Mutating a nanobody against a Rothia PKD domain-containing protein

The target was a PKD domain-containing protein from Rothia: MRTDRRTGQTYLCTPKTPEGQDPAPVEYTLPDGEVIEAPAPIVVNAEDFRNLGILPSTAHQERAPHTLKNYNTNFWASPQEQTFDIEMGGVPVQVRATPVSYRFDYGDGESLNTVNAGYQLGEEVWDEPTPTSHKYVQPGDYTYAVTTFYRGEFSVAGGPWQVIDGTGEAVSEGQLVRVWRTQVGLVADDCSADGGAWGCPGTDR

The starting nanobody, numbered sequentially along its chain, was: QVQLVESGGGLVQVGGSLRLSCVVSGSTFDDSSVGWYRQAPGKRREMVADIKSNGTKIYAGSVKGRFTISRDNAKKTSYLQMNNVKPEDTGVYYCRLEGDGEYWGQGTQVTVSS

In silico complex, binder last:
Amino acid sequence: MRTDRRTGQTYLCTPKTPEGQDPAPVEYTLPDGEVIEAPAPIVVNAEDFRNLGILPSTAHQERAPHTLKNYNTNFWASPQEQTFDIEMGGVPVQVRATPVSYRFDYGDGESLNTVNAGYQLGEEVWDEPTPTSHKYVQPGDYTYAVTTFYRGEFSVAGGPWQVIDGTGEAVSEGQLVRVWRTQVGLVADDCSADGGAWGCPGTDR
Amino acid sequence: QVQLVESGGGLVQVGGSLRLSCVVSGSTFDDSSVGWYRQAPGKRREMVADIKSNGTKIYAGSVKGRFTISRDNAKKTSYLQMNNVKPEDTGVYYCRLEGDGEYWGQGTQVTVSS
Repeated sequence: MRTDRRTGQTYLCTPKTPEGQDPAPVEYTLPDGEVIEAPAPIVVNAEDFRNLGILPSTAHQERAPHTLKNYNTNFWASPQEQTFDIEMGGVPVQVRATPVSYRFDYGDGESLNTVNAGYQLGEEVWDEPTPTSHKYVQPGDYTYAVTTFYRGEFSVAGGPWQVIDGTGEAVSEGQLVRVWRTQVGLVADDCSADGGAWGCPGTDR
Repeated sequence: QVQLVESGGGLVQVGGSLRLSCVVSGSTFDDSSVGWYRQAPGKRREMVADIKSNGTKIYAGSVKGRFTISRDNAKKTSYLQMNNVKPEDTGVYYCRLEGDGEYWGQGTQVTVSS
């Protein structure tokens, strides 16, 4: 189904014949009044959508890059809707990508699939679970990333928005997570003086 | 084992022209889409142009009427003809192949000087 840009009317597109013959040419009226004839209706498909260079959400960690073994480490994403202005067959097309779900990969073999981007707690808040928080059971260095999944829509020559059949995805830049041992009774300011001590970088964490 | 090698970058005057090439090896190429992306310092990588296996061309609005993408399946090569270049066109240009997998070249620098 598509809208005639000149009249604003929406009508059912003529289906292909049983043999898959080409659809009839379509006229598009640009905002400046110029008329362009396309040999077929302009469609942004899933492949086109994925090829636009959709950006990932920004991946966040409370007190990055540091956390403690067995603590609830808060992670969240900052998603954003994105719009792309492109040209297909001489016709301007807008595409928009709307974030709809996330996969949090925590780097220790665990992941979470969710519709929740999470939220920041604040630097004074420790060990508070959130919908997207994670506990590491071993000290060490891990790489954390968030994949954002997008629903796509497109508008041809300023016409009505149409849904793209398929989804896009984008993976954030990997972020270092440095997991320290919990050390009872020690002040954690001395790793530069004793790099070999337990709980410090480069030790058995 | 798929490799993409960009060439043709360099220094070009505002209003001038430059042609980039991307030679692909180790793939069927004919069944893949191939595209050009650019990244300026401090900016995100953005799509510039894409050409599908069936020859359909897609351009970013910012390069409309100035850049032309093409492909030569016999040589497994994509071209980006850049005309009437602007300072905003400065950046590293990457070739991208999309088919059975996604592959990127290492990029070629384009610098537009006034």

All structures and binding effects here were computed, not measured, and may be mistaken.

Round 1 combined the binder mutations Y59->N in CDR2 and R96->M in CDR3, and predicted affinity fell. Y59 had made a backbone hydrogen bond with target E87, and R96 had hydrogen-bonded to target N51. Methionine cannot replace that side-chain bond, a possible cause, but the variant could not be placed reliably on the target.

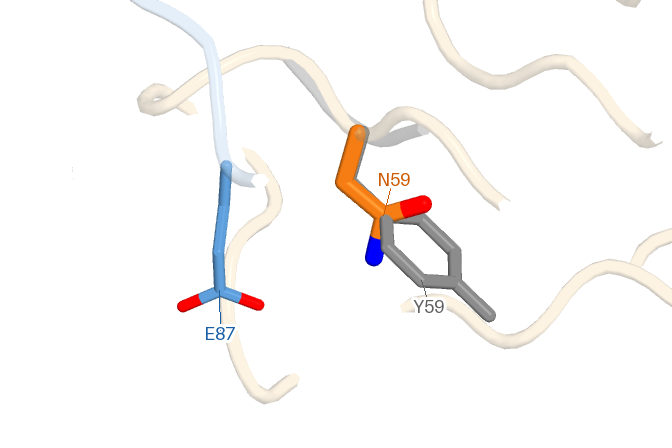
Y59->N is overlaid on the earlier pose near target E87, with the old side chain gray, the new one orange and target residues blue. Each close-up shows one of several predicted models, with close polar atoms joined by dashes; only those that persist from model to model count as bonds in the text.

In round 2, K52->D and I58->F, both in CDR2, were predicted to be damaging. K52 had formed a salt bridge with target D48, while I58 had rested against target D48, I86 and M88. No dependable pose emerged, but aspartate would plausibly repel D48. The starting design remained the current lead.

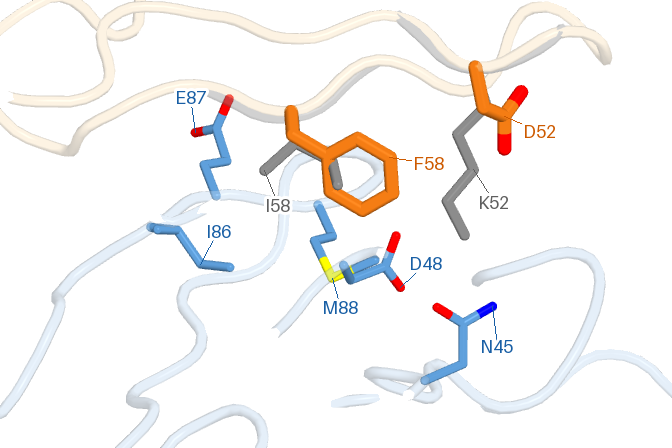
I58->F and K52->D are overlaid on the earlier pose beside target N45, D48 and I86 to M88.

Round 3 paired Y59->H with E98->R in CDR3, and predicted affinity rose sharply. H59 kept the backbone bond to target E87. Where E98 had only grazed target E47 and N51, R98 lay against E47 and hydrogen-bonded to N51. Replacing a negative charge with a positive one beside E47 probably helped, although histidine may have contributed. Both mutations were carried forward.

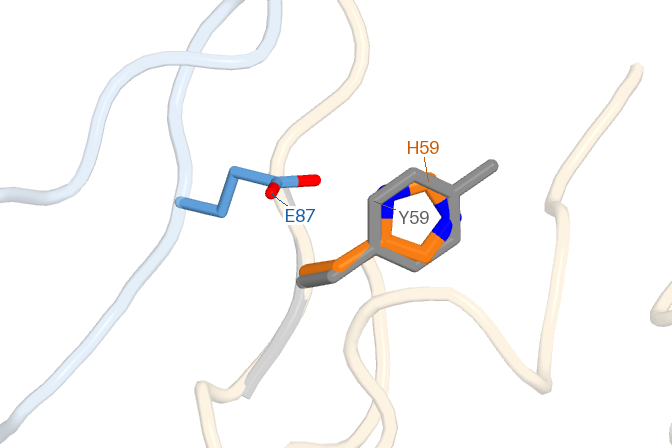
Y59->H is shown with target E87.

With I58->A and R98->I in round 4, predicted affinity was much lower than for the current lead, and the binding geometry was uncertain. Alanine was presumably too small to cover target I86 and M88 as I58 had, and isoleucine could not reproduce the hydrogen bond from R98 to target N51.

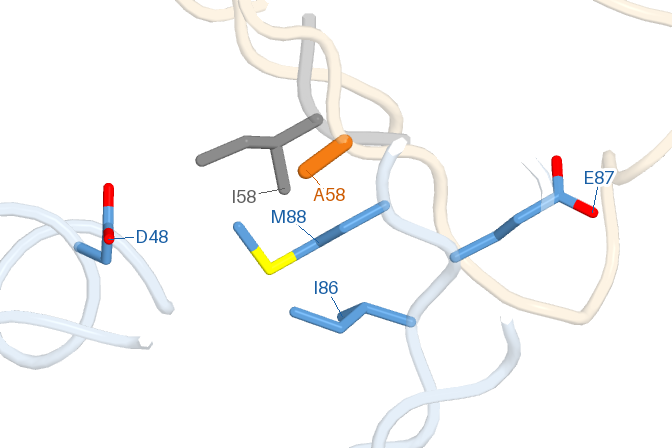
I58->A is shown with target D48, I86, E87 and M88.

Round 5 introduced S33->P in CDR1 and R98->H, which lowered predicted affinity. S33 had only brushed target N51 in the current lead, whereas proline sat against target E47. H98 still bonded to N51 but lacked arginine's contact with E47. A shorter, mostly neutral side chain may have suited that acidic neighbor less well.

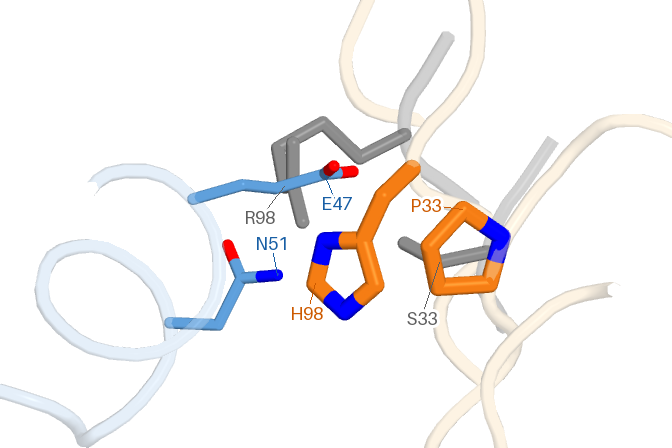
R98->H and S33->P appear beside target E47 and N51.

In round 6, I58->D and R98->Y were predicted to be severely damaging. The variant had no trustworthy pose. Aspartate would bring a charge to the nonpolar side chains of target I86 and M88, and tyrosine would remove the positive charge near target E47, so either could have been responsible.

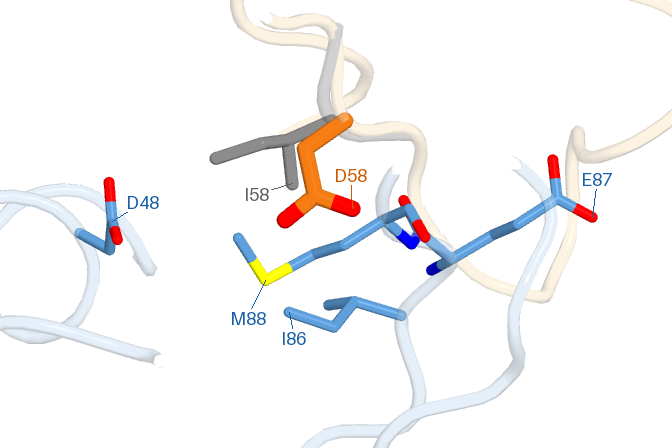
I58->D is overlaid on the earlier pose near target D48, I86, E87 and M88.

Round 7 tried S33->N with R98->E, and predicted affinity fell steeply. S33 had little contact to lose, while position 98 returned to an acid that might repel target E47. Without a reliable model of the complex, this remained an inference.

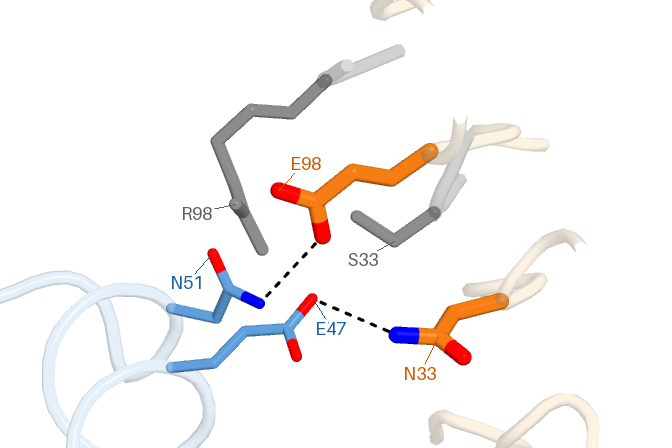
R98->E and S33->N are drawn with target E47 and N51.

K52->G and R98->Q, in round 8, gave far lower predicted affinity and no settled binding mode. The pair removed the lysine that had bridged to target D48 and the arginine that had met target E47, probably weakening the attraction to this acidic helix.

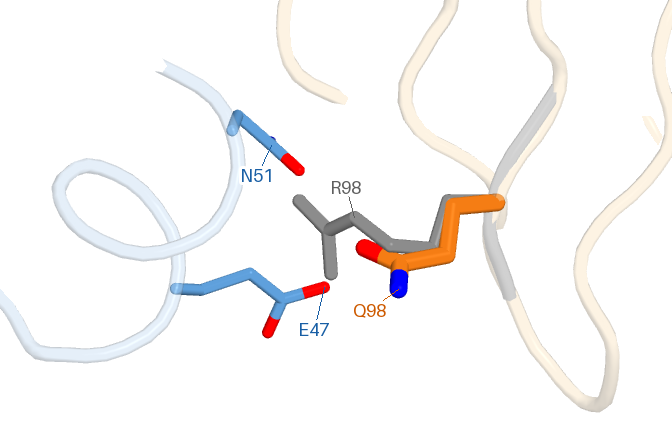
R98->Q is overlaid on the earlier pose beside target E47 and N51.

Round 9 brought S33->R together with T56->L in CDR2, a combination predicted to be advantageous. Unlike the short serine, R33 reached both target E47 and D48 with salt bridges. L56 settled against target M88, where threonine had made no lasting contact. Both matches made chemical sense, and together they apparently outweighed the loss of framework contacts from Y37 to the backbone of target N51 and from M47 to target L52. This variant became the current lead.

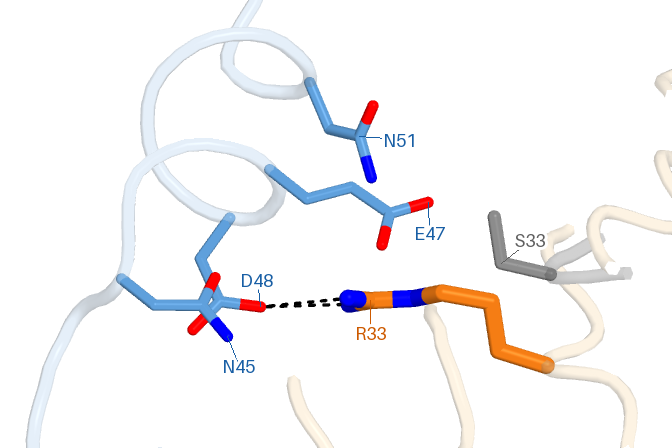
S33->R is shown with target N45, E47, D48 and N51.

In round 10, K52->G and H59->Y made predicted affinity fall greatly, and the complex could not be modelled with confidence. Tyrosine had supported the same backbone bond to target E87 in the starting design. Suspicion therefore fell more on glycine, which could not bridge to target D48 and might have loosened CDR2.

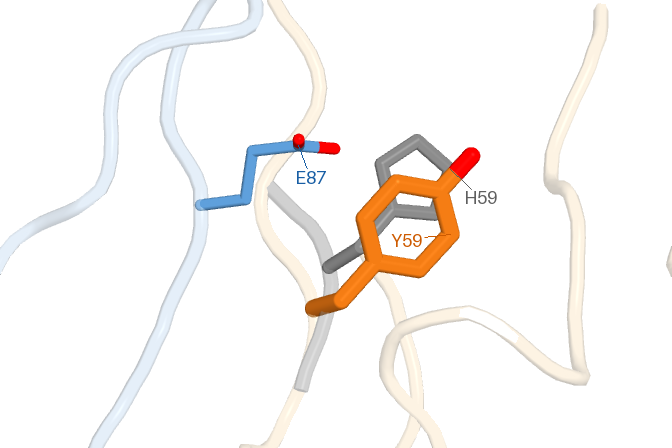
H59->Y is drawn next to target E87.

Round 11 tested K52->R and K57->A in CDR2, which were predicted to be tolerated, with little change either way. R52 kept the salt bridge to target D48 and added a hydrogen bond to the backbone of target V43, while binder I58 gained contact with D48. A57 preserved the backbone bond to target G89. The added contacts brought no clear benefit, and neither mutation was kept.

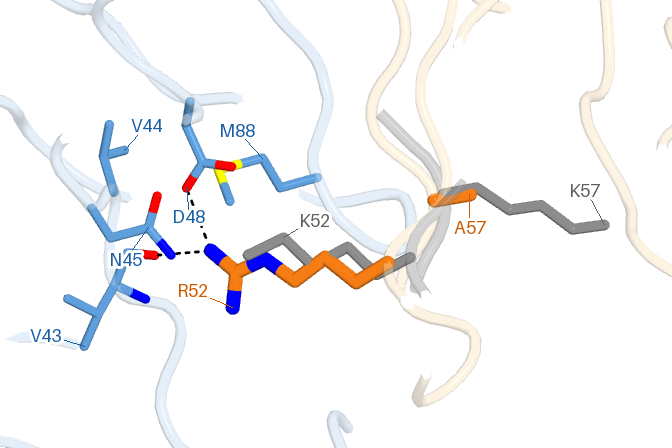
K52->R and K57->A appear with target V43, V44, N45, D48 and M88.

When round 12 combined K52->R with R98->K, predicted affinity was higher. R52 again engaged target D48 and the V43 backbone, as arginine's broad charged head allows. K98, however, hardly reached target E47, with which R98 had by then formed a salt bridge. The contacts did not fully explain why this pair did better than the previous one. Both mutations entered the current lead.

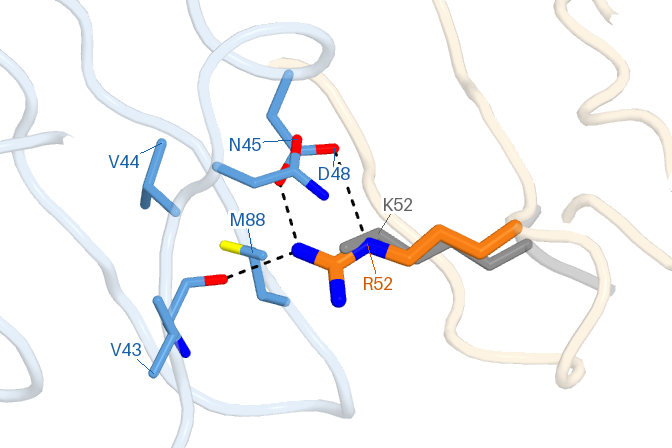
K52->R is shown with target V43, V44, N45, D48 and M88.

Round 13 made the mutations R33->S and K98->Y, and predicted affinity fell sharply. Serine gave up the salt bridges to target E47 and D48, the likeliest cause. Y98 leaned on E47, binder R96 gained a salt bridge to it, and binder D50 no longer sat close to the like-charged D48, but these changes evidently did not compensate.

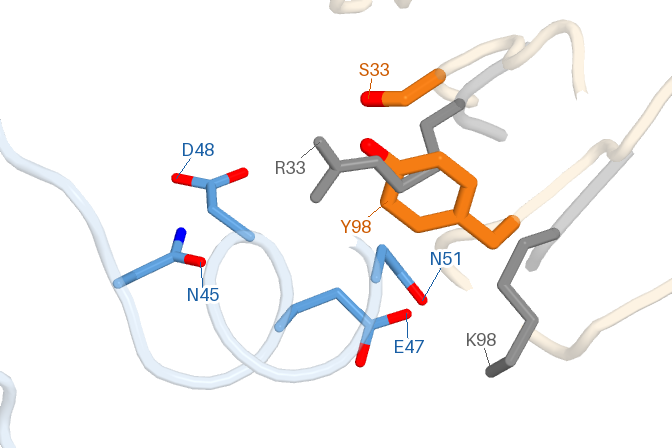
R33->S and K98->Y are drawn with target N45, E47, D48 and N51.

H59->E and R96->Y, in round 14, were predicted to be damaging. E59 kept the backbone bond to target E87 but placed a negative charge beside it, and Y96 lost the hydrogen bond to target N51. Either could have hurt. Elsewhere, binder Y37 met N51, binder K64 bridged to E87, and the close approach of binder D50 to target D48 disappeared, without rescuing the variant.

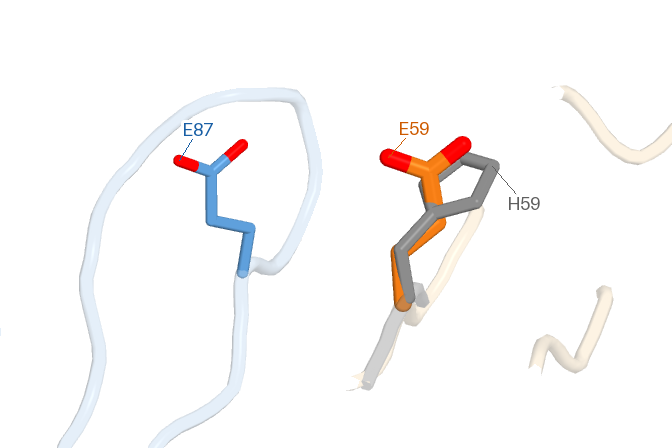
H59->E is shown beside target E87.

Round 15 changed CDR2 with D50->G and K57->R, and predicted affinity was lower. Glycine removed the acid near target D48, R57 retained the backbone bond to target G89, and binder Y37 and M47 regained their contacts with target N51 and L52. These contacts did not account for the decline, though glycine may have made the binder too flexible.

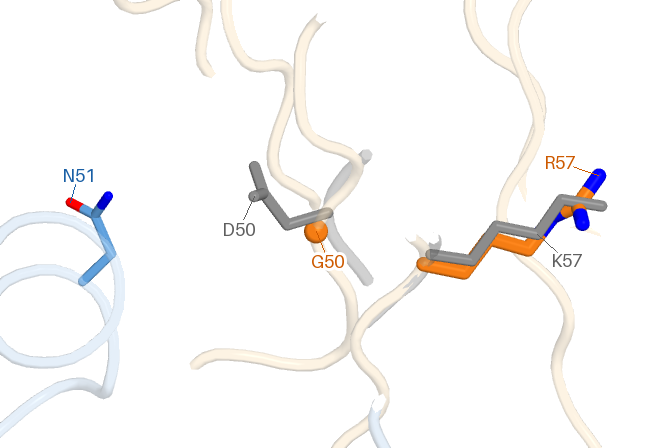
K57->R and D50->G appear with target N51.

In round 16, R33->L and L56->F were predicted to be strongly damaging. L33 only skimmed target E47 and could form no salt bridge with it or with D48. F56 maintained contact with target M88 and extended to G89, so the lost charge seemed the more probable cause.

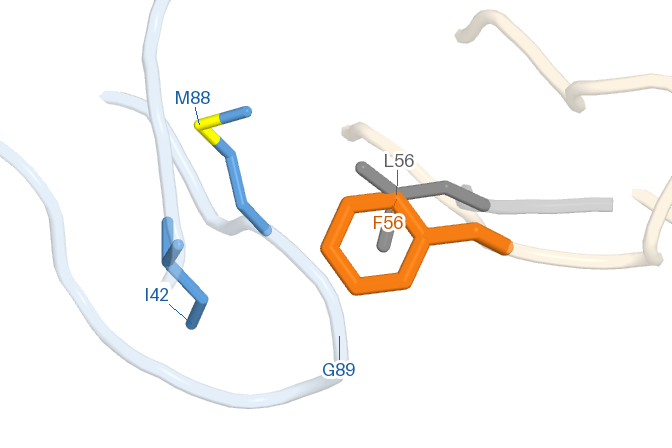
L56->F is shown with target I42, M88 and G89.

The best design overall came from round 12 and carried S33->R, K52->R, T56->L, Y59->H and E98->K. Its predicted affinity was far higher than at the start, and its interface was modelled with confidence.

Its sequence was: QVQLVESGGGLVQVGGSLRLSCVVSGSTFDDSRVGWYRQAPGKRREMVADIRSNGLKIHAGSVKGRFTISRDNAKKTSYLQMNNVKPEDTGVYYCRLKGDGEYWGQGTQVTVSS

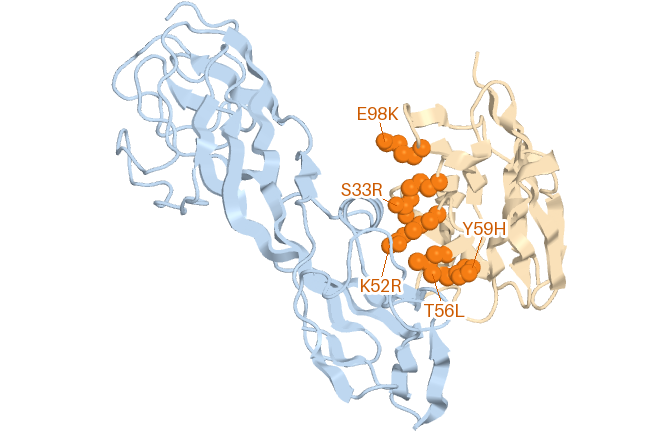
The whole final complex is shown with the target pale blue, the binder pale orange and side chains that differ from the start as orange spheres.

Because mutations came in pairs, preferences at single positions remained inferences. The predictions chiefly favored positive charge facing target E47 and D48: arginine at binder position 33, and arginine or lysine at 52 and 98. Every variant that removed one of these charges fared worse. They also favored keeping binder R96 for its hydrogen bond to target N51, along with nonpolar L56 against target M88 and I58 against target I86 and M88.

Binder positions 57, 59 and 61 held target G89, E87 and D85 through backbone bonds, which survived several side-chain changes at 57 and 59, while framework R44 and K64 rested against target L55 and E87. The predictions argued against acids at binder positions 52, 58, 59 and 98, glycine at 50 or 52, and either alanine or phenylalanine in place of I58.